Reading a nanobody interface with BolA

Our starting design is a 118-residue nanobody, modelled against a largely helical patch of the cell division protein BolA from Gammaproteobacteria. Every structure and binding effect here comes from computation rather than measurement.

Target sequence: MMHNTKRIDLIRQKLQNALNPTLLEIADESYLHKGHIGAKSGAGHFALTITASQLNNLSKVAAHQLIYSALADMIPTEIHALKIKIQS

Starting nanobody: QVQLQESGGGLVQAGGSLRLSCTTSGFTSSIAFVSWFRQAPGEEREFVGRIILIDGRTRYADSVKGRFTISRDNAKNTFYLQMNSLKTEDTAVYYCAAWDILGEKLYWGQGTQVTVSS

Co-folded model of the target and the binder:
Amino acid sequence: MMHNTKRIDLIRQKLQNALNPTLLEIADESYLHKGHIGAKSGAGHFALTITASQLNNLSKVAAHQLIYSALADMIPTEIHALKIKIQS
Amino acid sequence: QVQLQESGGGLVQAGGSLRLSCTTSGFTSSIAFVSWFRQAPGEEREFVGRIILIDGRTRYADSVKGRFTISRDNAKNTFYLQMNSLKTEDTAVYYCAAWDILGEKLYWGQGTQVTVSS
């Protein structure tokens, strides 16, 4: 299991390369589940807030497809669950 | 919900070819990508390859590059894994998996056995 800081760095790198966002906030929500700290099933829960011009005129489904496509190499090994907020 | 069913597995001699199918149902436009994995007895599941649906890009594990190819039949909601130049090391249960945007998770098929004899 990759360290949480390294996973966040990799998510940021992949999204920056794919979408060049003007806002990109990534939170590791795995530690919000007491009793899950150190458990493999608790690792990899992330929440993402993103603003990028490529997303502005897309449907919700199309925008999510671009984001998930950029992160596909990390699923399911590093990312188990991903919540996405697209901000204009 | 999304359902996936693999088919096309079987026994094949080394050097031979086999094509697996992954049939999806329950949704069509919300899949972001389809991946193939395999698992040999006593091993963890291993990534084999993936196709990204928005643009058709594929990626393969180094152990199968040049031998395996993923393709899609849009009219039938079916994804294929073409396996050529098979080796005994390719013996495994093969799974397809689809990432569903609306469900925000990966859905798995039940697997199909591929056995490569020398």

Residues are numbered sequentially along each chain, without an antibody scheme. In the binder's CDR1 loop, Ser29 and Ile31 make backbone hydrogen bonds to target Gln65, Ala32 meets target Tyr68, and Phe33 lies against target Ala72 and Ile75. In CDR2, Ile52 touches target Ser69, Ile54 covers target Gln65 and Leu66, and Arg50 and Arg59 form salt bridges with target Asp73. In CDR3, Trp99, Ile101 and Leu106 provide hydrophobic contacts.

Each variant mutates the binder and is compared with the template, the best design so far.

Problem: Would p.Phe33Pro strengthen how the binder grips the target?

Solution: No, it weakens the predicted grip. The CDR1 ring rests on target Ala72 and Ile75, and with proline the binder cannot be placed reliably. Proline offers much less hydrophobic surface and constrains the backbone, either of which could matter.

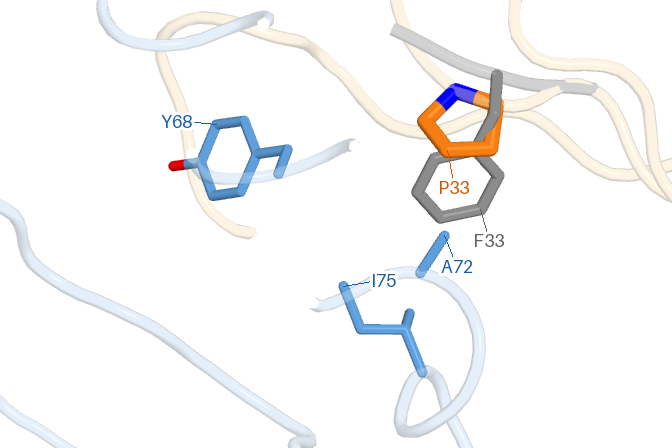
The p.Phe33Pro variant laid onto the template's pose, with the old side chain gray, the new one orange, and target Tyr68, Ala72 and Ile75 blue. In every panel, a dashed line is a polar contact in that particular model; the text goes by what most predictions agree on, which may be fewer bonds.

Problem: Does p.Ala32Asn confer improved recognition of the target?

Solution: No, predicted recognition is essentially unaffected, and the template stands. Alanine and asparagine both lean on target Tyr68. This CDR1 site seems to have room for a larger, polar side chain, but the amide finds no new partner.

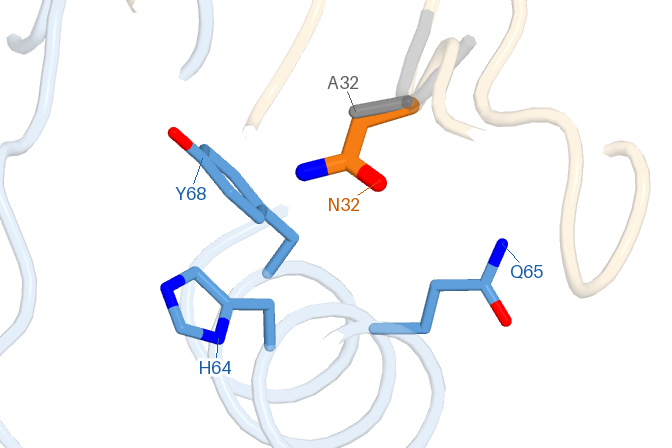
The p.Ala32Asn site with target His64, Gln65 and Tyr68, the old binder laid onto the new pose.

Problem: Does p.Ser29Met help or hurt?

Solution: Neither, by prediction, so serine stays. The backbone hydrogen bond from this CDR1 position to target Gln65 disappears, and methionine only grazes target Val61. A long hydrophobic side chain usually earns little unless it is buried.

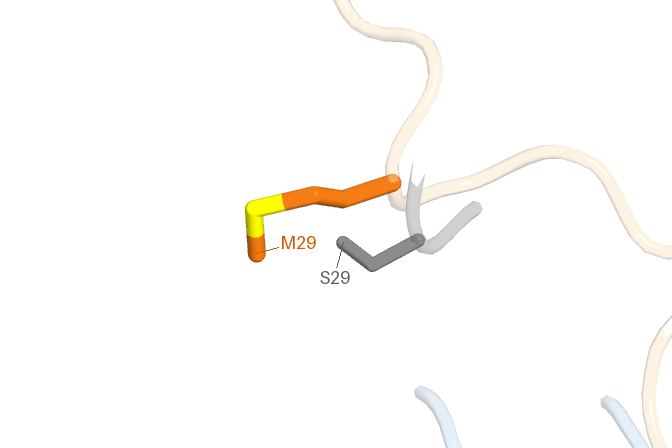
The p.Ser29Met site, with no target residue near enough to draw.

Problem: Would p.Trp99Ile tighten the binder's hold?

Solution: No, computed binding stays roughly where it was, and the template is unchanged. Tryptophan in CDR3 spans target Tyr68 and Ile75, whereas isoleucine reaches only the tyrosine. Binder Ile101 loses contact with that tyrosine while binder Gly103 gains a backbone hydrogen bond to it, so losses and gains may cancel.

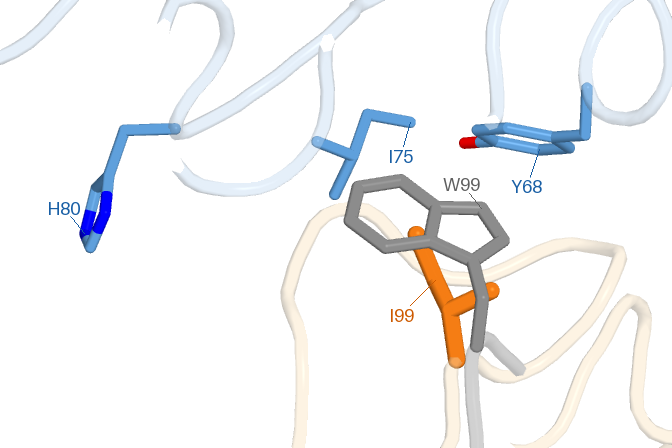
The p.Trp99Ile site with target Tyr68, Ile75 and His80.

Problem: Does p.Arg57Ala improve recognition?

Solution: No, modelled recognition is about the same, and the mutation is set aside. This CDR2 arginine merely brushes target Ser69, and alanine has no lasting contact. Removing a large charged group costs little here, presumably because it sits at the rim of the interface.

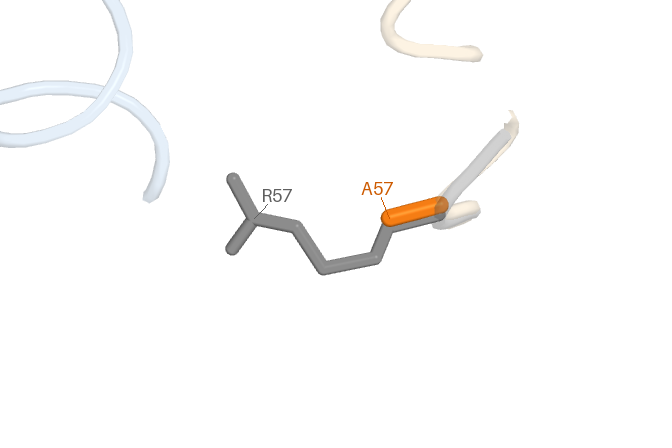
The p.Arg57Ala site, the old binder laid onto the new pose, with no target residue in drawing range.

Problem: Does p.Leu106Val help or hurt?

Solution: Neither, in the prediction, so leucine remains. The shorter CDR3 side chain lets go of target Pro76, and binder Trp99 leaves target Tyr68. Other contacts may compensate: binder Phe33 now meets that tyrosine, binder Asp100 makes a backbone hydrogen bond to it, and binder Arg57 hydrogen-bonds to target Ser69.

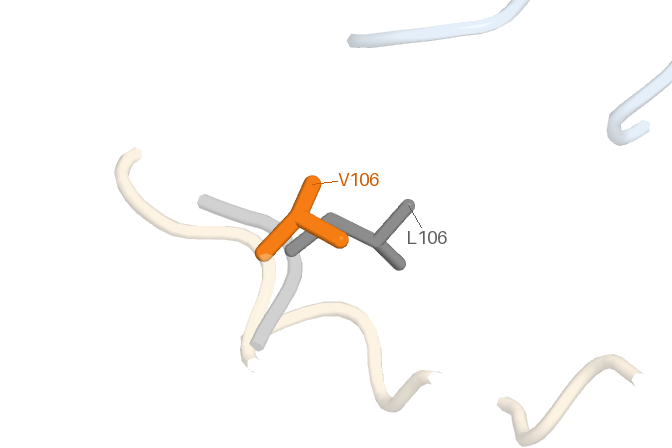
The p.Leu106Val site, the old binder laid onto the new pose, with no target residue close enough to show.

Problem: Would p.Trp99Met strengthen the grip?

Solution: Yes, it greatly strengthens predicted binding, and this variant becomes the template. Methionine keeps target Tyr68 and gives up target Ile75, while binder Ile101 gains a backbone hydrogen bond to target His64. Isoleucine at position 99 touches the same tyrosine without benefit, so shrinking the residue is not enough. Perhaps a flexible, unbranched chain lets CDR3 settle better.

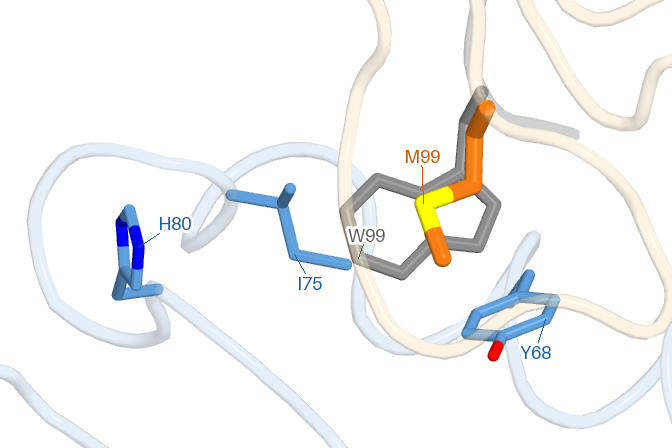
The p.Trp99Met site with target Tyr68, Ile75 and His80.

Problem: Does p.Arg50Ser confer better recognition?

Solution: No, predicted recognition worsens, and arginine stays. This CDR2 residue lies against target Ala72, hydrogen-bonds to its backbone and pairs with target Asp73. Serine instead touches target Pro76 in a shifted pose, where binder Arg59 also loses its salt bridge. New contacts, including binder Phe47 with target Pro76 and binder Arg45 with target Ile37, apparently cannot replace the charge pairing.

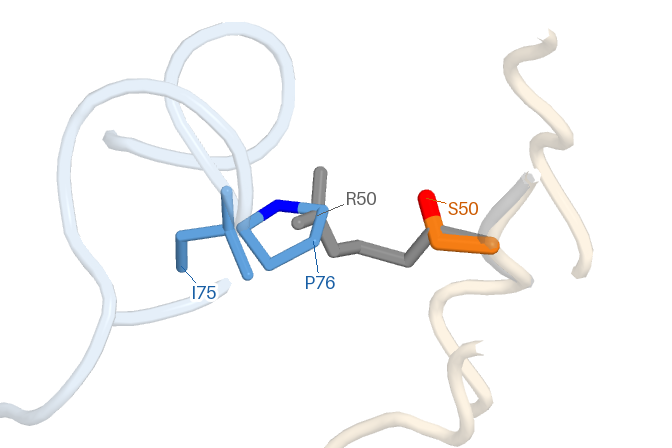
The p.Arg50Ser site with target Ile75 and Pro76, the old binder laid onto the new pose.

Problem: Does p.Phe33Lys help or hurt?

Solution: It hurts predicted binding badly. The ring's contacts with target Ala72 and Ile75 give way to a complex with no dependable arrangement. Lysine would bring a charge to a nonpolar patch, which is probably costly.

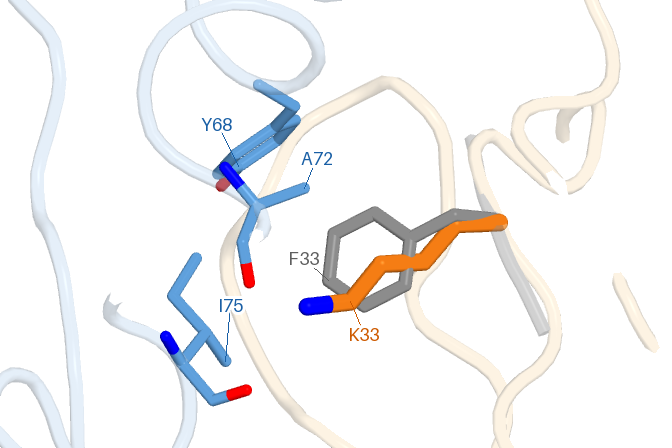
The p.Phe33Lys variant laid onto the template's pose, with target Tyr68, Ala72 and Ile75.

Problem: Would p.Ile101Leu give a firmer grip?

Solution: No, it weakens the computed grip and is not kept. Both CDR3 side chains touch target Val61, His64 and Gln65. Leucine adds target Tyr68 but loses the backbone hydrogen bond to the histidine. Moving the side-chain branch may seat the loop less well; touching more residues does not guarantee a better fit.

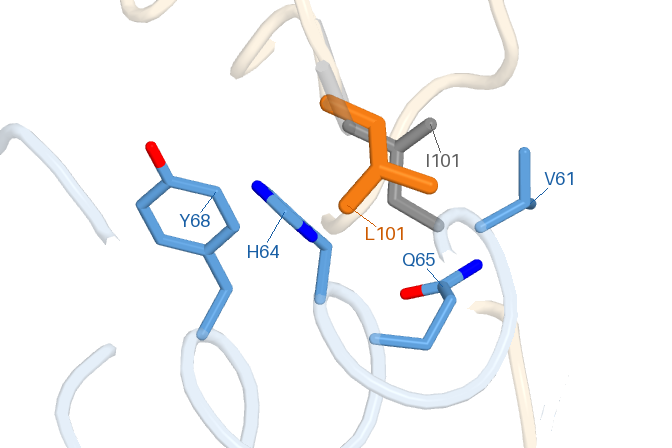
The p.Ile101Leu site with target Val61, His64, Gln65 and Tyr68.

Problem: Does p.Ile101Met improve recognition of BolA?

Solution: No, predicted recognition hardly moves, and the template holds. Methionine trades target Val61 for Tyr68, and binder Leu102 loses contact with target Val61 and His64. The backbone hydrogen bond goes here too, so its loss alone is unlikely to explain the leucine result.

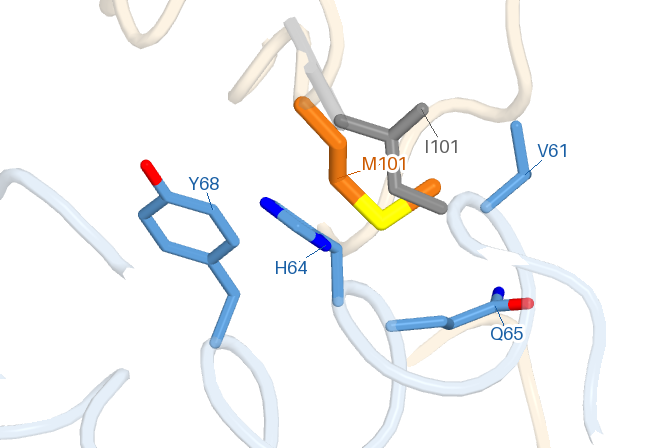
The p.Ile101Met site with target Val61, His64, Gln65 and Tyr68.

Problem: Does p.Phe33Met help or hurt?

Solution: It hurts severely in the model. Where phenylalanine covers target Ala72 and Ile75, methionine yields no trustworthy placement. Since methionine is also nonpolar, hydrophobicity alone seems insufficient here.

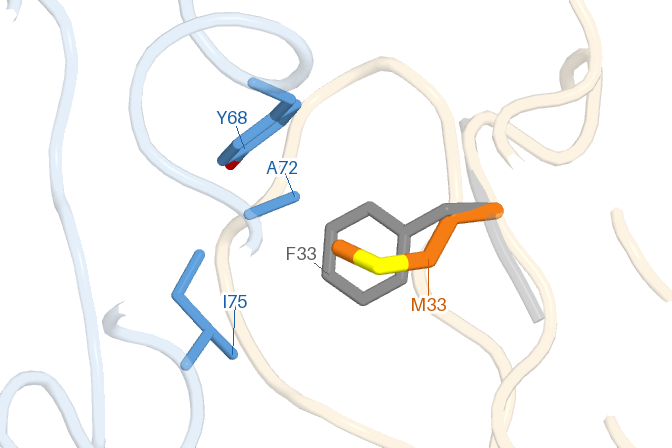
The p.Phe33Met variant laid onto the template's pose, with target Tyr68, Ala72 and Ile75.

Problem: Would p.Arg59His strengthen the hold on the target?

Solution: No, the predicted hold is far weaker, so arginine is retained. It reaches from CDR2 to form a salt bridge with target Asp73, and with histidine the pose becomes uncertain. Histidine is shorter and mostly uncharged at neutral pH, so it probably cannot sustain that pairing.

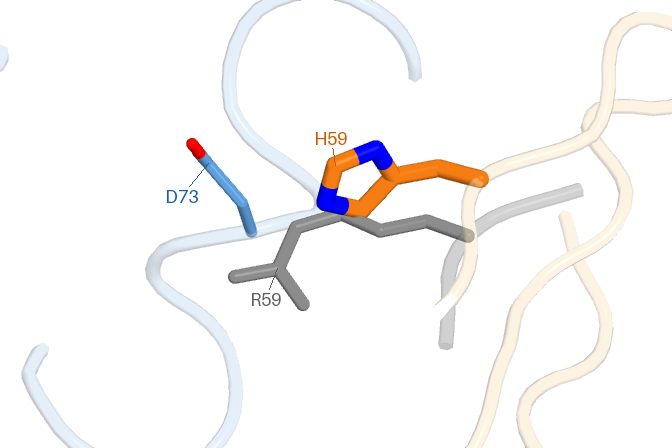
The p.Arg59His site with target Asp73.

Problem: Does p.Met99Tyr confer improved recognition?

Solution: No, computed recognition worsens sharply. Methionine rests on target Tyr68, while the variant has no convincing bound arrangement. A rigid ring with a polar tip may fit poorly in this part of CDR3. Bulk cannot be the whole story, since the larger tryptophan does support a pose.

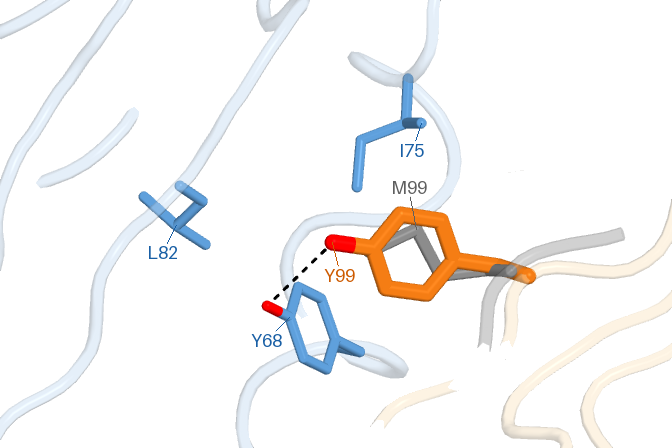
The p.Met99Tyr site with target Tyr68, Ile75 and Leu82.

Problem: With Met99 in the template, does p.Leu106Val help or hurt?

Solution: It hurts predicted binding greatly. Leucine now lies against target Ile75 as well as Pro76, and valine leaves the binder without a reliable seat. The same mutation is neutral alongside binder Trp99, which suggests that CDR3 now depends more on leucine's reach. Tolerance in one template need not carry over to another.

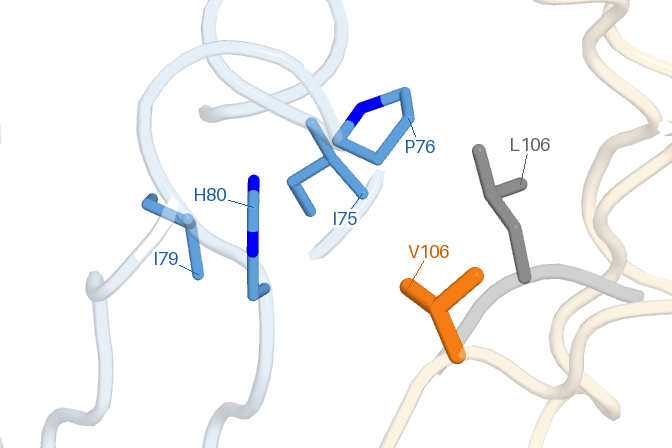
The p.Leu106Val site with target Ile75, Pro76, Ile79 and His80.

Problem: Would p.Phe33Ile strengthen the grip?

Solution: No, the modelled grip is much weaker, and phenylalanine stays. Without the ring over target Ala72 and Ile75, there is again no credible pose. Taken with proline, lysine and methionine, this points to a need for a broad, flat aromatic surface.

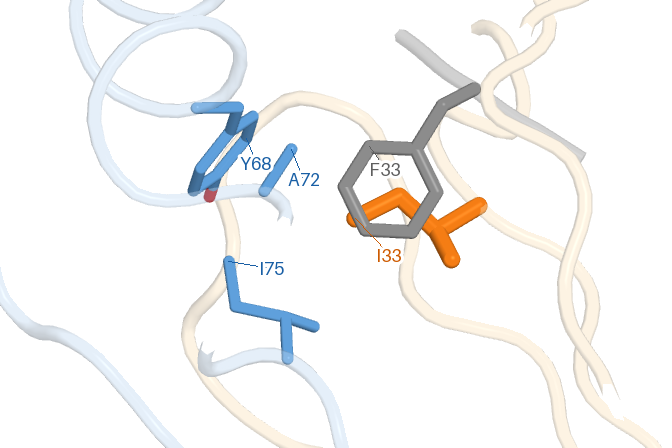
The p.Phe33Ile site with target Tyr68, Ala72 and Ile75.

Problem: Does p.Ile52Leu bring better recognition?

Solution: No, predicted recognition is much the same, so isoleucine remains. It skims target Gln65, Ser69 and Ala72 from CDR2, whereas leucine settles on the alanine and the pose shifts. Binder Phe33 leaves target Ala72 for Tyr68 and Pro76, binder Phe47 also reaches that proline, and binder Arg50 loses its salt bridge. The new packing may offset the losses.

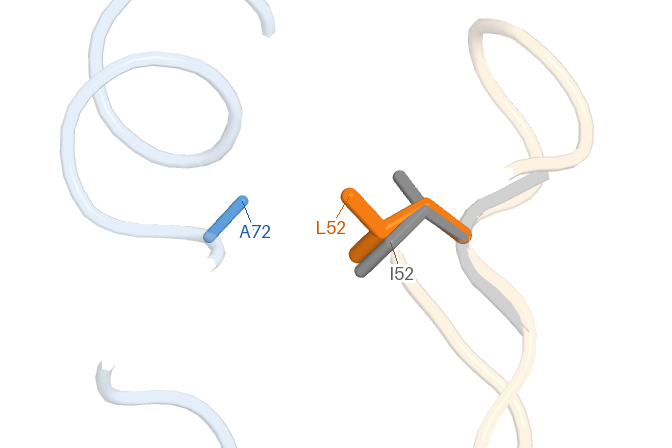
The p.Ile52Leu site with target Ala72, the old binder laid onto the new pose.

Problem: Does p.Glu104Gln help or hurt?

Solution: It helps predicted binding, and this variant becomes the template. The CDR3 glutamate touches target Leu82 and Lys83, with a backbone-to-backbone hydrogen bond to the leucine. Neutral glutamine has only glancing contact with these and with target His64, Tyr68 and Ile84, and binder Ile101 loses its hydrogen bond to the histidine. The contacts do not explain the gain.

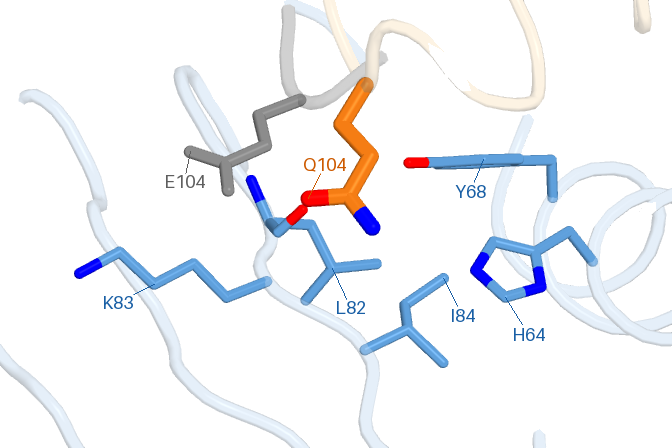
The p.Glu104Gln site with target His64, Tyr68, Leu82, Lys83 and Ile84.

Problem: Would p.Ile101Val strengthen how the binder grips BolA?

Solution: Yes, predicted binding is far stronger, and the mutation is kept. Valine retains target Val61, His64 and Gln65 and adds Tyr68. Binder Ser29 and Ile31 regain backbone hydrogen bonds to target Gln65, and binder Ala32 moves from the tyrosine to that glutamine, though binder Leu102 loses target Lys60. Valine keeps isoleucine's branch near the backbone with one carbon less, which may let CDR1 approach the helix more closely.

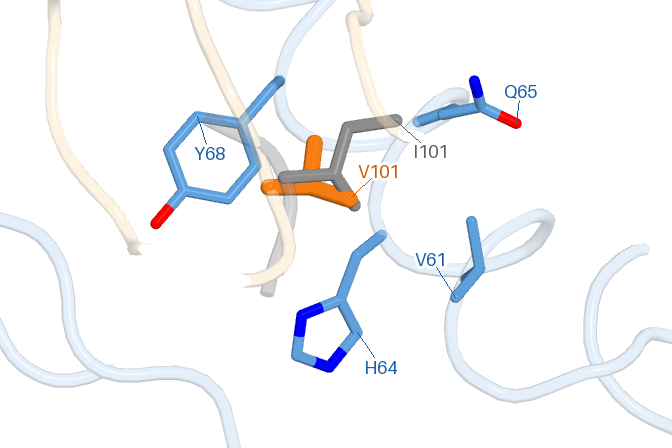
The p.Ile101Val site with target Val61, His64, Gln65 and Tyr68.

The best design overall is p.Trp99Met + p.Ile101Val + p.Glu104Gln. It is predicted to bind far better than the start, and its interface is modelled with confidence.

Final nanobody: QVQLQESGGGLVQAGGSLRLSCTTSGFTSSIAFVSWFRQAPGEEREFVGRIILIDGRTRYADSVKGRFTISRDNAKNTFYLQMNSLKTEDTAVYYCAAMDVLGQKLYWGQGTQVTVSS

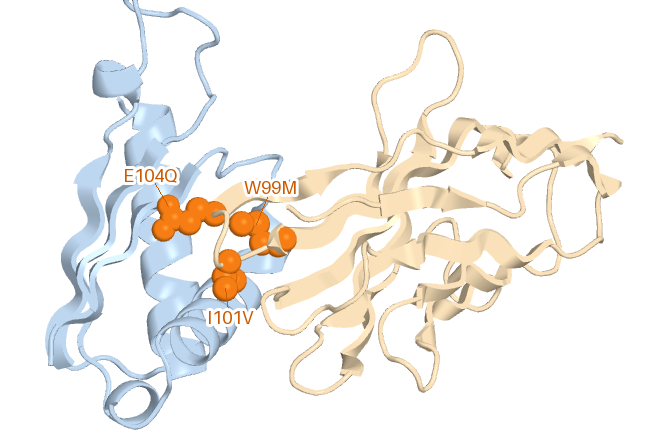
The whole final complex, with the target pale blue, the binder pale orange and side chains that differ from the start as orange spheres.

So what does BolA want from a binder? The predictions favor close hydrophobic packing along its helix, with charge pairing at one end. That means the aromatic ring of binder Phe33 over target Tyr68, Ala72 and Ile75, and the long, positive side chains of binder Arg50 and Arg59 at target Asp73. In CDR3 they favor flexible Met99 against target Tyr68 and Ile75, compact Val101 among target Val61, His64, Gln65 and Tyr68, and Leu106 reaching target Ile75 and Pro76. Glutamine is preferred to glutamate at binder position 104, for reasons that remain unclear. CDR1 backbone hydrogen bonds to target Gln65, and framework Phe37 and Trp108 against target Pro76, round out the modelled interface.

On the binder, the predictions argue against replacing the ring at 33, giving up the arginine at 50 or 59, placing tyrosine at 99 or leucine at 101, and shortening Leu106 once Met99 is present. The substitutions tried at binder positions 29, 32, 52 and 57 make little difference. At the heart of the interface, the predictions favor a well-shaped side chain over a merely larger one.